Substitutions in a 68-residue minibinder against a Sulfolobaceae heavy-metal chelation domain protein

The target was the heavy-metal chelation domain-containing protein from Sulfolobaceae.

Target sequence: MKLIEKLISITPEKKVRELVIGLGWTVVLSKYAGMAMTYKSNEEPRNIESLHEIDTRKLAELLKSWNFLEASIGLAAINSTIPPPKSYKVANALDLAFQESKDKTVTMVGYFPGYVDKFMKKARHFYVLELNQNVLNTSKNILFSFAAEEVIPKSDIVILTATTIINKSIERLLQLSKSAKVYLVGPSSPLTDVLFDYGIDVIGGVMVKDEEKLVRAIKNGLHFPFSDYMRRQVLEEVVIEN
Starting binder sequence: MEKRVKIELTLRLRDPEGRVIKKLEEVHEVPSTSLSAVLRLMERKLRGFKEAYEDEGETPNVVVRILN

Here is the predicted structure of the unmutated complex.
């Protein structure tokens, strides 16, 4: 878990102002606001760490947990300590990957609505590898593993959901992606250039515009009935490149 | 006095039009707790809410806020 251990190691001790656990999104407020997808788990919570005087270093250690809800909290805590990147684009990383996809073999790990049909029409070959994060189907997980081993080494472009950090699949997926241009995408993405040392070429994520509006949106169920306009009031989509 | 941890729990059940039809809002102030205890509380409340009201709407949205 070298990438995951690196993310933990760069996390300073900061006071946690709030920990917000929503059905879809988890937020830690420390020096900054950090998000991660709330990855549901059927496992009982195992961390006995006291919440009295909790800090981001202690929460970051949860990223190693195989209880994926705990790992989501860890990733949000790590993200809450990462300063705004010095250089970035206001852009969607999937749009950038799409622009480069003509006559390419593209593999997408994760499901991003509205992009599958676009890639199918433009890429020479397009594969979608999906893990159902909260409905564990052993057959689906086995098929994903076999499919990844077959198609990712052949790919020119690999798009990874940042939730692969939470479920721990990212380490193997990066090993398979050595010959590809790798996009890490989603609001869970750490916006730090340390990831460029691990085979990631482009990071697409978000910067939080307004902490209080973010918490309020999560309390109201960020996905439903949440509009694109309201989301843009709270979050800025950004890209950093190697 | 001993420093306390504030836990705010919000559950909301919505109809298909997005209107809130049931809600539970609780504030707990405790002298000490663990993350695992808070997550178990969240699961118990969500389960109880689903059992009581799931027939009346969509899956409840649940949020736990822990304020330090």
């Amino acid at each position: 878990m070298k990438l995951i251990e690196k993310l933990i190691s760069i996390t300073p001790e900061k006071k946690v102002r709030e920990l917000v656990i929503g059905l879809g999104w988890t937020v830690v407020l420390s020096k900054y606001a950090g998000m991660a997808m709330t990855y549901k788990s059927n496992e009982e919570p195992r961390n006995i760490e006291s919440l009295h005087e909790i800090d981001t270093r202690k929460l970051a250690e949860l990223l190693k947990s195989w209880n994926f809800l705990e790992a989501s909290i860890g990733l949000a805590a790590i993200n809450s300590t990462i300063p705004p990147p010095k250089s970035y684009k206001v852009a969607n990383a999937l749009d950038l990957a799409f622009q480069e996809s003509k006559d390419k073999t593209v593999t997408m790990v994760g499901y991003f609505p509205g992009y599958v049909d676009k890639f199918m029409k433009k890429a020479r070959h397009f594969y979608v590898l999906e893990l159902n994060q909260n409905v564990l189907n052993t057959s689906k997980n086995i098929l994903f593993s076999f499919a990844a081993e077959e198609v990712i080494p052949k790919s020119d472009i690999v798009i990874l959901t940042a939730t692969t950090i939470i479920n721990k699949s990212i380490e193997r997926l990066l090993q398979l992606s050595k010959s590809a241009k790798v996009y890490l995408v989603g609001p869970s993405s750490p916006l730090t250039d340390v990831l460029f040392d691990y085979g990631i070429d482009v990071i697409g994520g978000v910067m939080v515009k307004d902490e209080e509006k973010l918490v309020r949106a999560i309390k109201n169920g960020l996905h439903f009935p949440f509009s694109d306009y309201m989301r843009r009031q709270v979050l800025e989509e950004v890209v950093i490149e190697n | 006095m001993e420093k306390r941890v504030k836990i705010e729990l919000t559950l909301r059940l919505r109809d298909p039009e997005g209107r809130v039809i049931k809600k539970l809002e609780e504030v707990h102030e405790v002298p000490s707790t663990s993350l695992s205890a808070v997550l178990r509380l969240m699961e118990r409340k969500l389960r109880g809410f689903k059992e009581a009201y799931e027939d009346e709407g969509e899956t409840p949205n649940v949020v736990v806020r822990i304020l330090n």

All structures and binding effects described here were inferred by computation; none was observed in an experiment.

1. Change: L35M, R40E and V63T, made together in the starting design, which was the first baseline. Predicted effect on the binder's hold on the target: much looser. In the baseline, helix residue L35 packed on the target's I73 and shared a backbone hydrogen bond with E49, R40 lay against P45, and strand residue V63 covered I218 and K219. No reliable arrangement was predicted for the variant. R40→E reversed a charge near the target's E44 and E49, which may have hurt, but the three changes could not be separated. The baseline stayed.

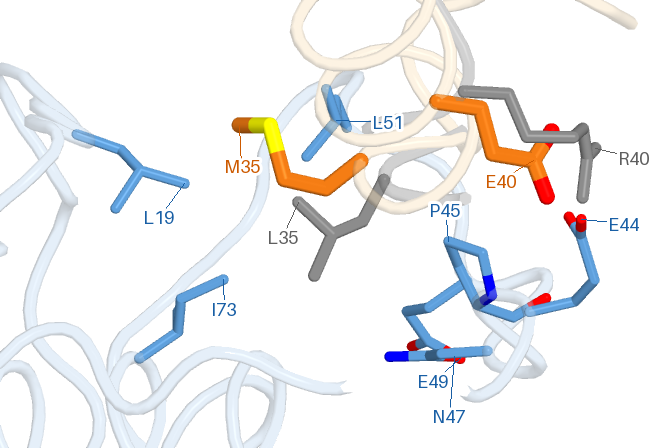
L35M and R40E near the target's E44, P45, E49 and I73, with the old side chains gray, the new ones orange and the target's residues blue, laid onto the earlier design's pose. These views use one predicted model apiece and draw its polar contacts as dashes; the discussion ignores those that don't recur across predictions.

2. In terms of binding the target, K3→Y with V64→I presumably made the binder far inferior to the baseline. K3, in a loop near the start of the chain, had sat close to the target's K15, a pairing of like charges. V64, in the third strand, shared a backbone hydrogen bond with I21. The tyrosine removed the like charge and the isoleucine stayed greasy, yet the prediction lost its definite interface. The contacts did not explain why. The baseline was kept.

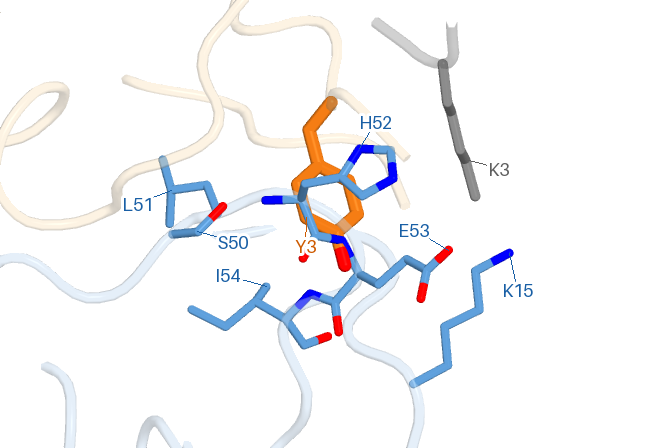
K3Y near the target's K15, L51, H52 and E53, laid onto the earlier design's pose.

3. Relative to the baseline, L67→K was predicted to bind much worse. L67, near the end of the third strand, had rested against the target's E18. Lysine could in principle have attracted that acid, but no dependable interface was predicted. One possible reading is that giving up a greasy side chain for a charged one cost more here than the attraction returned. The baseline did not change.

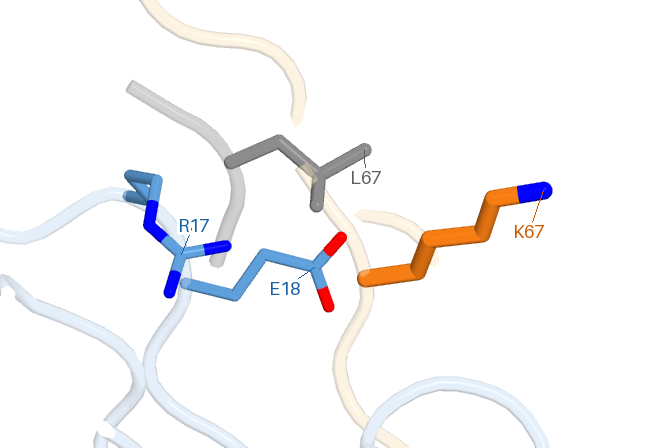
L67K near the target's R17 and E18, laid onto the earlier design's pose.

4. Change: T33→D and S36→N. Expected effect on the binder's hold on the target: much looser. T33, in the loop before the helix, had packed on the target's L51 and paired with it backbone to backbone; S36, at the start of the helix, had touched P45. The variant gave no trustworthy interface. Placing a charged aspartate against greasy L51 was a likely burden, though the asparagine may have contributed. The baseline remained the starting design.

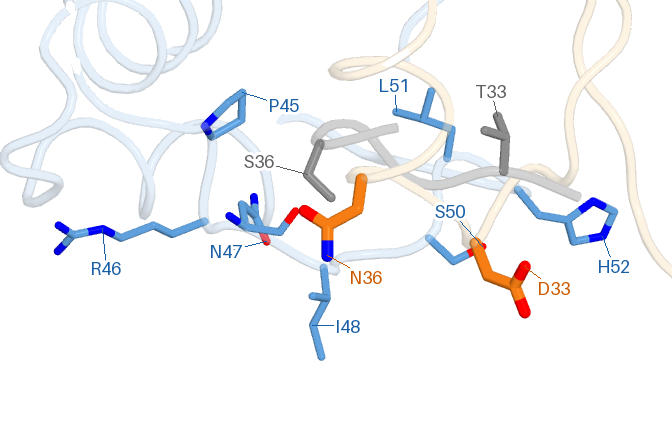
T33D and S36N near the target's P45, N47, I48 and L51, laid onto the earlier design's pose.

5. In terms of binding the target, R14→Y with I66→S presumably made the binder far inferior to the baseline. R14, in the first strand, had used its side chain to hydrogen-bond the backbone of the target's N220. I66, in the third strand, had packed on L19 and L51 while pairing with L19 through the backbone. The predicted interface was lost. Small, polar serine could not replace isoleucine's greasy cover, a probable part of the loss, but the tyrosine was not tested alone. The baseline held.

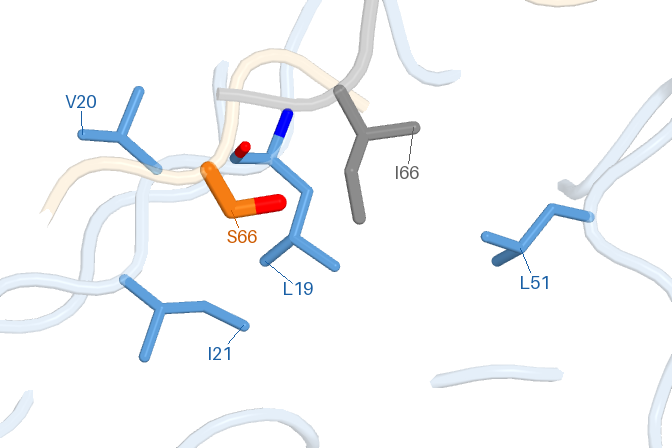
I66S near the target's L19, V20, I21 and L51, laid onto the earlier design's pose.

6. Relative to the baseline, T33→I with V63→T was predicted to bind better. I33 kept both the packing on the target's L51 and the backbone hydrogen bond to it. T63 still packed on K219, and its side chain now hydrogen-bonded the backbone of I218. Elsewhere, the backbone of K3 gained a hydrogen bond to H52. A greasier residue facing L51 plausibly helped, but the two changes shared the credit. This design became the baseline, carrying I33 and T63 forward.

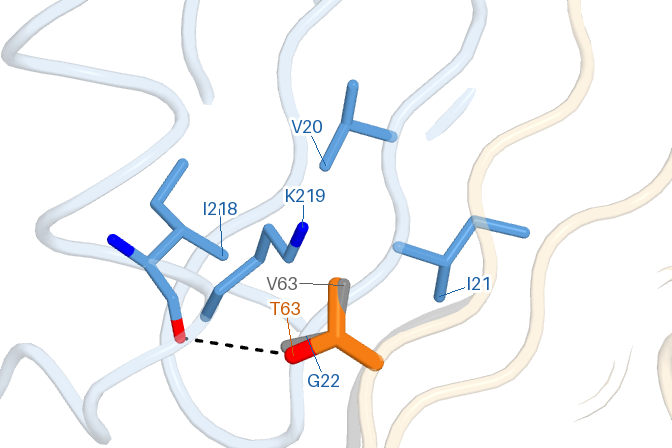
V63T near the target's I21, I218 and K219.

7. Change: R12→D, alone. Predicted effect on the binder's hold on the target: tighter. R12, in the first strand, had hydrogen-bonded the target's N220 but also lay close to K219, positive beside positive. D12 made only slight contact with K219, so the predicted gain came despite a lost hydrogen bond. Relief from the clash of like charges was the likely reason. D12 joined the baseline.

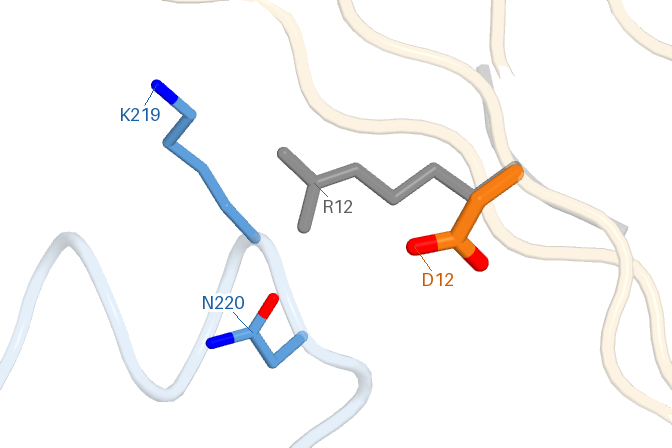
R12D near the target's K219 and N220.

8. In terms of binding the target, E25→D presumably left the binder on par with the baseline. Residue 25, in the second strand, had no lasting contact with the target as glutamate and gained none as aspartate. The substitution also kept the negative charge, shortening the side chain only a little, so a flat result was unsurprising. The baseline kept E25.

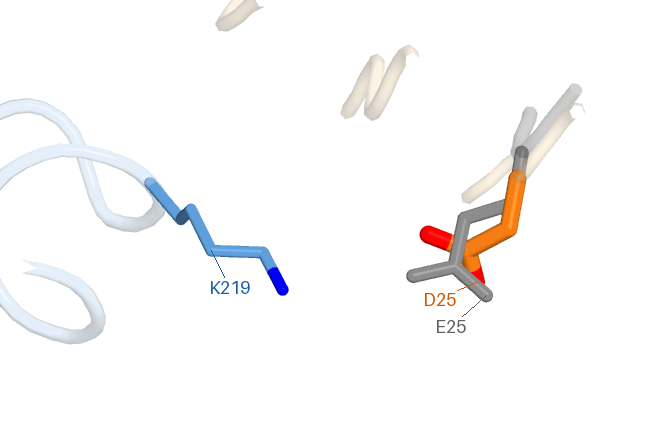
E25D, with the target's K219 drawn.

9. Relative to the baseline, P60→D was predicted to bind much worse. P60, at the start of the third strand, had made only a glancing contact with the target's L23. With aspartate there, the interface could no longer be predicted with any confidence. So slight a contact could not account for so large a loss, and the reason was left open. P60 stayed in the baseline.

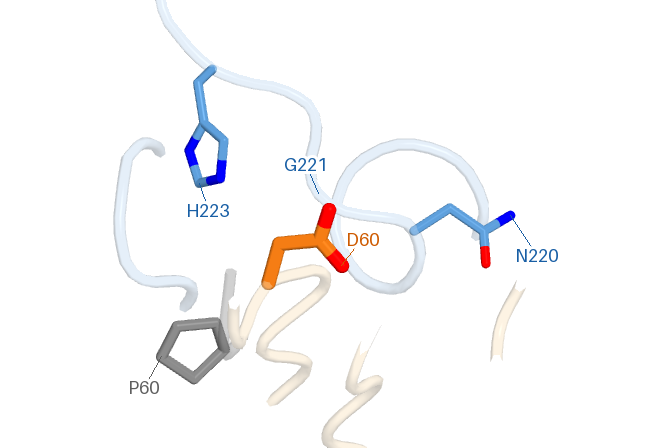
P60D near the target's N220, G221 and H223, laid onto the earlier design's pose.

10. Change: S36→A, L39→S and N68→Q. Expected effect on the binder's hold on the target: tighter. In the helix, A36 packed on the target's E44 where S36 had touched P45, and S39 kept L39's contact with P45 but lost the one with L69. M42's contact with G22 also went. In the tail, Q68 kept the bonds to R17 and E53, added side-chain hydrogen bonds to the backbones of V16 and I54, and packed on E53. Glutamine's extra length may have helped there, but the three changes came as a set. All three entered the baseline.

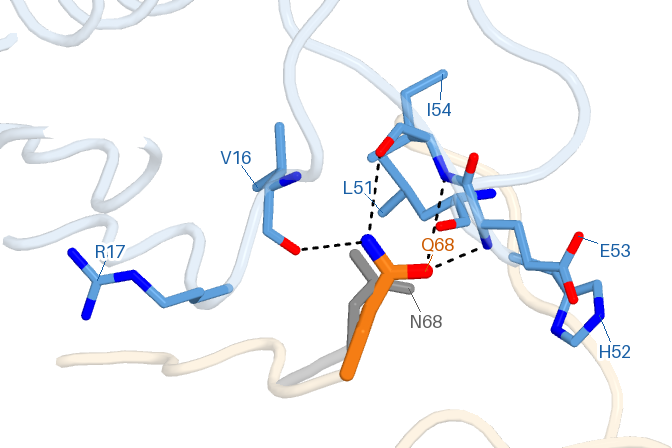
N68Q near the target's V16, R17, E53 and I54.

11. In terms of binding the target, V20→I presumably left the binder on par with the baseline. Residue 20 sat in a loop with no steady contact to the target, and the slightly larger isoleucine found none. The backbone hydrogen bond from K3 to H52 disappeared from the model, without a visible cost. One greasy residue had replaced another away from the interface, which fits the result. The baseline kept V20.

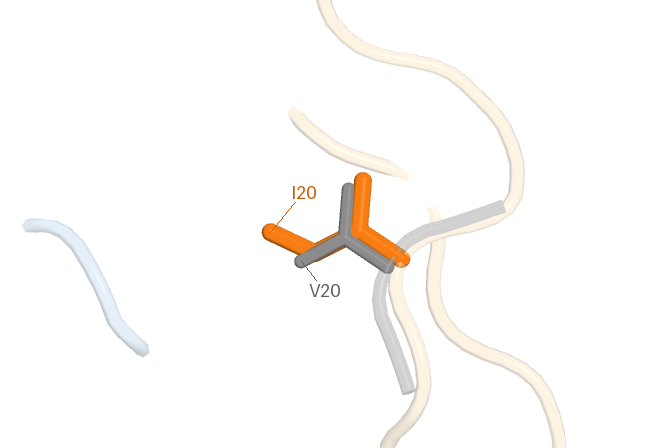
V20I, with no target residue close enough to be drawn.

12. Relative to the baseline, A36→S, S39→I and Q68→N were together predicted to bind worse. S36 returned to P45 and hydrogen-bonded N47, through both its side chain and its backbone. I39 packed on P45 and L69. N68 kept the tail's hydrogen bonds but lost the packing on E53, while L35 lost its contact with P45 and its backbone bond to I48. More contacts at 36 and 39 therefore did not mean a better predicted design. The shorter asparagine was one possible cause among three. The baseline was unchanged.

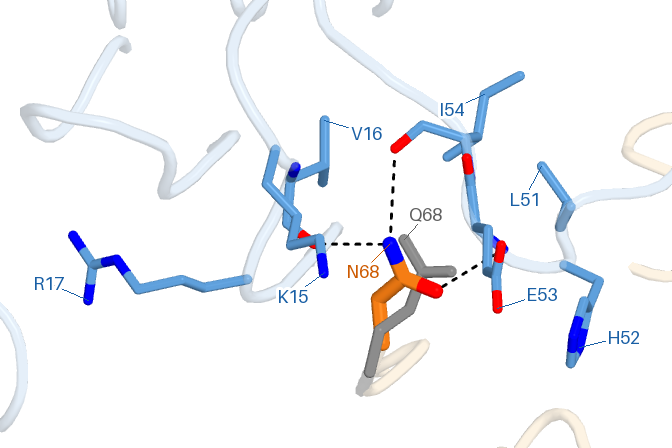
Q68N near the target's V16, R17, E53 and I54.

13. Change: D12→V and K50→E. Predicted effect on the binder's hold on the target: neither tighter nor looser. V12 brushed the target's K219 and N220 just as D12 had, and residue 50, in the helix, had no steady contact in either form. R14 lost its packing on N220, while L35 gained some on I48. Valine, like aspartate, avoids placing a positive charge beside K219, which may be what mattered at position 12. The baseline kept D12 and K50.

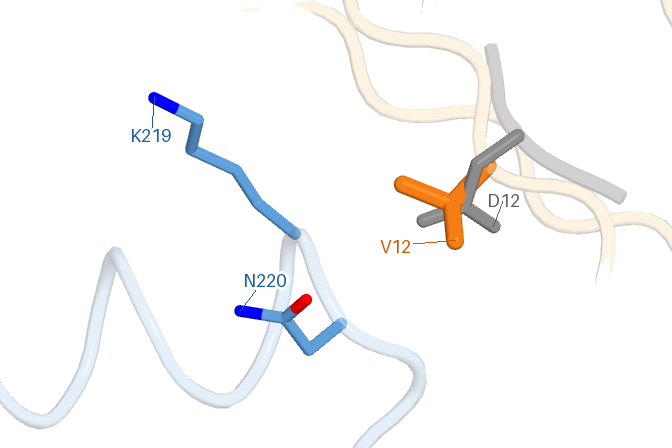
D12V near the target's K219 and N220.

14. In terms of binding the target, S34→D, R40→E and V64→A presumably made the binder far inferior to the baseline. R40 had by now formed a salt bridge with the target's E44; E40 held no steady contact. D34 only grazed S50, where S34 had packed on E49. A64 kept the backbone hydrogen bond with I21. K3 and V5 both lost contact with H52. Swapping R40's positive charge for a negative one near E44 was the likeliest harm, though not isolated. The baseline stood.

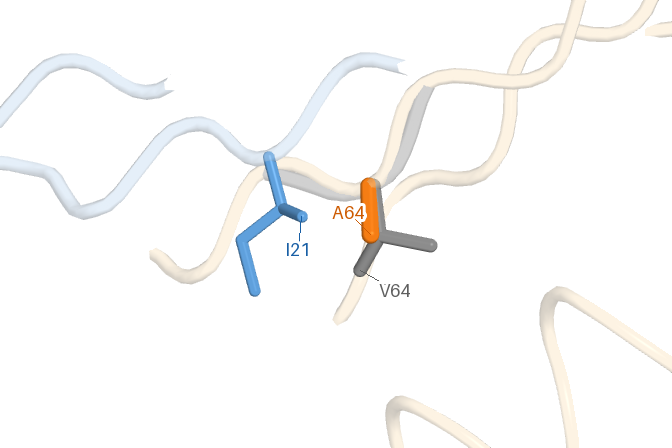
V64A near the target's I21.

15. Relative to the baseline, L67→I was predicted to bind about the same. I67 packed on the target's E18 as L67 had. In the tail, Q68 exchanged a hydrogen bond to the backbone of I54 for one to the backbone of L51. The two side chains are alike in size and greasiness, so an even result made sense. L67 was retained in the baseline.

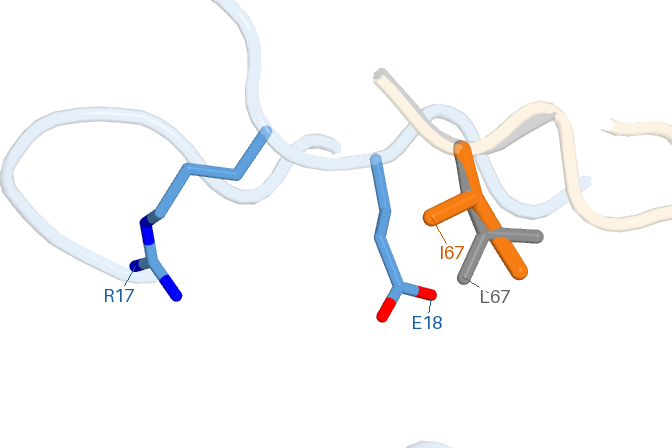
L67I near the target's R17 and E18.

16. Change: V64→K and L67→Q. Expected effect on the binder's hold on the target: much looser. V64 had paired with the target's I21 through the backbone, and L67 had packed on E18. No firm interface was predicted for the variant. Both substitutions replaced greasy side chains with polar or charged ones in the third strand, a plausible cause, though neither was tried separately. The baseline was not altered.

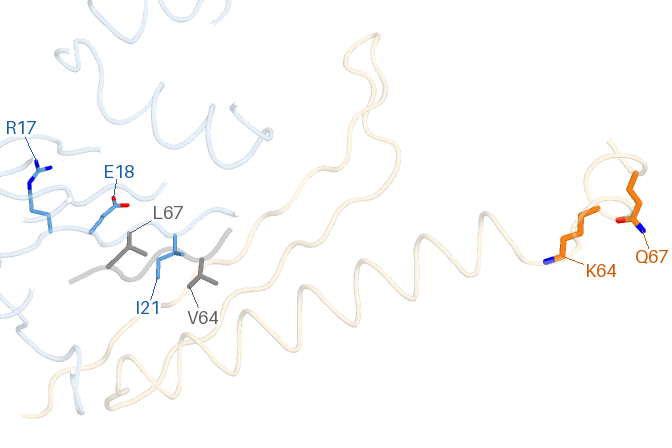
V64K and L67Q near the target's E18 and I21, laid onto the earlier design's pose.

17. Relative to the baseline, L67→K was predicted to bind worse. This time the interface was still predicted, and K67 kept its packing on the target's E18. The losses lay elsewhere: E8's salt bridge with K219, T10's packing on K219, and K3's backbone hydrogen bond to H52. Lysine's charge again seemed a poor exchange for leucine's greasy surface, even beside an acid. The baseline stayed as it was.

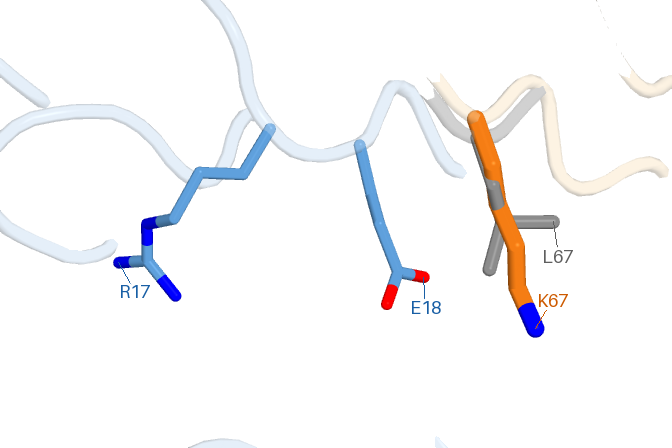
L67K near the target's R17 and E18.

The best design overall was the one formed in paragraph 10, with T33→I, V63→T, R12→D, S36→A, L39→S and N68→Q. It was predicted to bind far better than the starting design.

Final binder sequence: MEKRVKIELTLDLRDPEGRVIKKLEEVHEVPSISLAAVSRLMERKLRGFKEAYEDEGETPNVTVRILQ

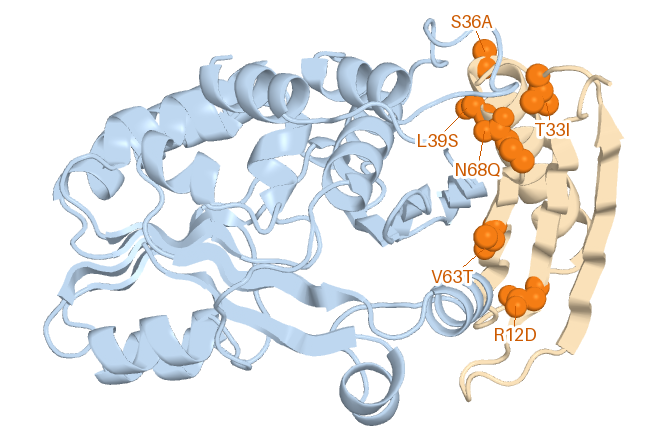
The whole final complex, with the target pale blue, the binder pale orange, and the side chains that differ from the start shown as orange spheres.

For this target, the predictions favor a binder whose third strand pairs with the target's L19 and I21 through the backbone. Position 66 appears to need a greasy side chain against L19 and L51, though serine there was tried only alongside another change. Position 67 suits leucine or isoleucine beside E18; lysine lost predicted ground both times it was tried alone. Position 33 seems to suit isoleucine against L51, and aspartate is best avoided, with the doubt that both came in combinations.

Charge matters at the edges. Near K219, position 12 was predicted to do better without arginine, and aspartate or valine seemed to serve equally. R14 reaches N220, and R65 forms a salt bridge with E18. R40 can pair with E44, and both designs with glutamate at 40 were predicted to fare much worse, although other changes accompanied it.

At the tail, glutamine at 68 is favored over asparagine, but only as part of a set with alanine at 36 and serine at 39. P60 is best left alone, for reasons the contacts do not show. Positions 20 and 25, away from the interface, tolerated similar residues and offered no predicted gain.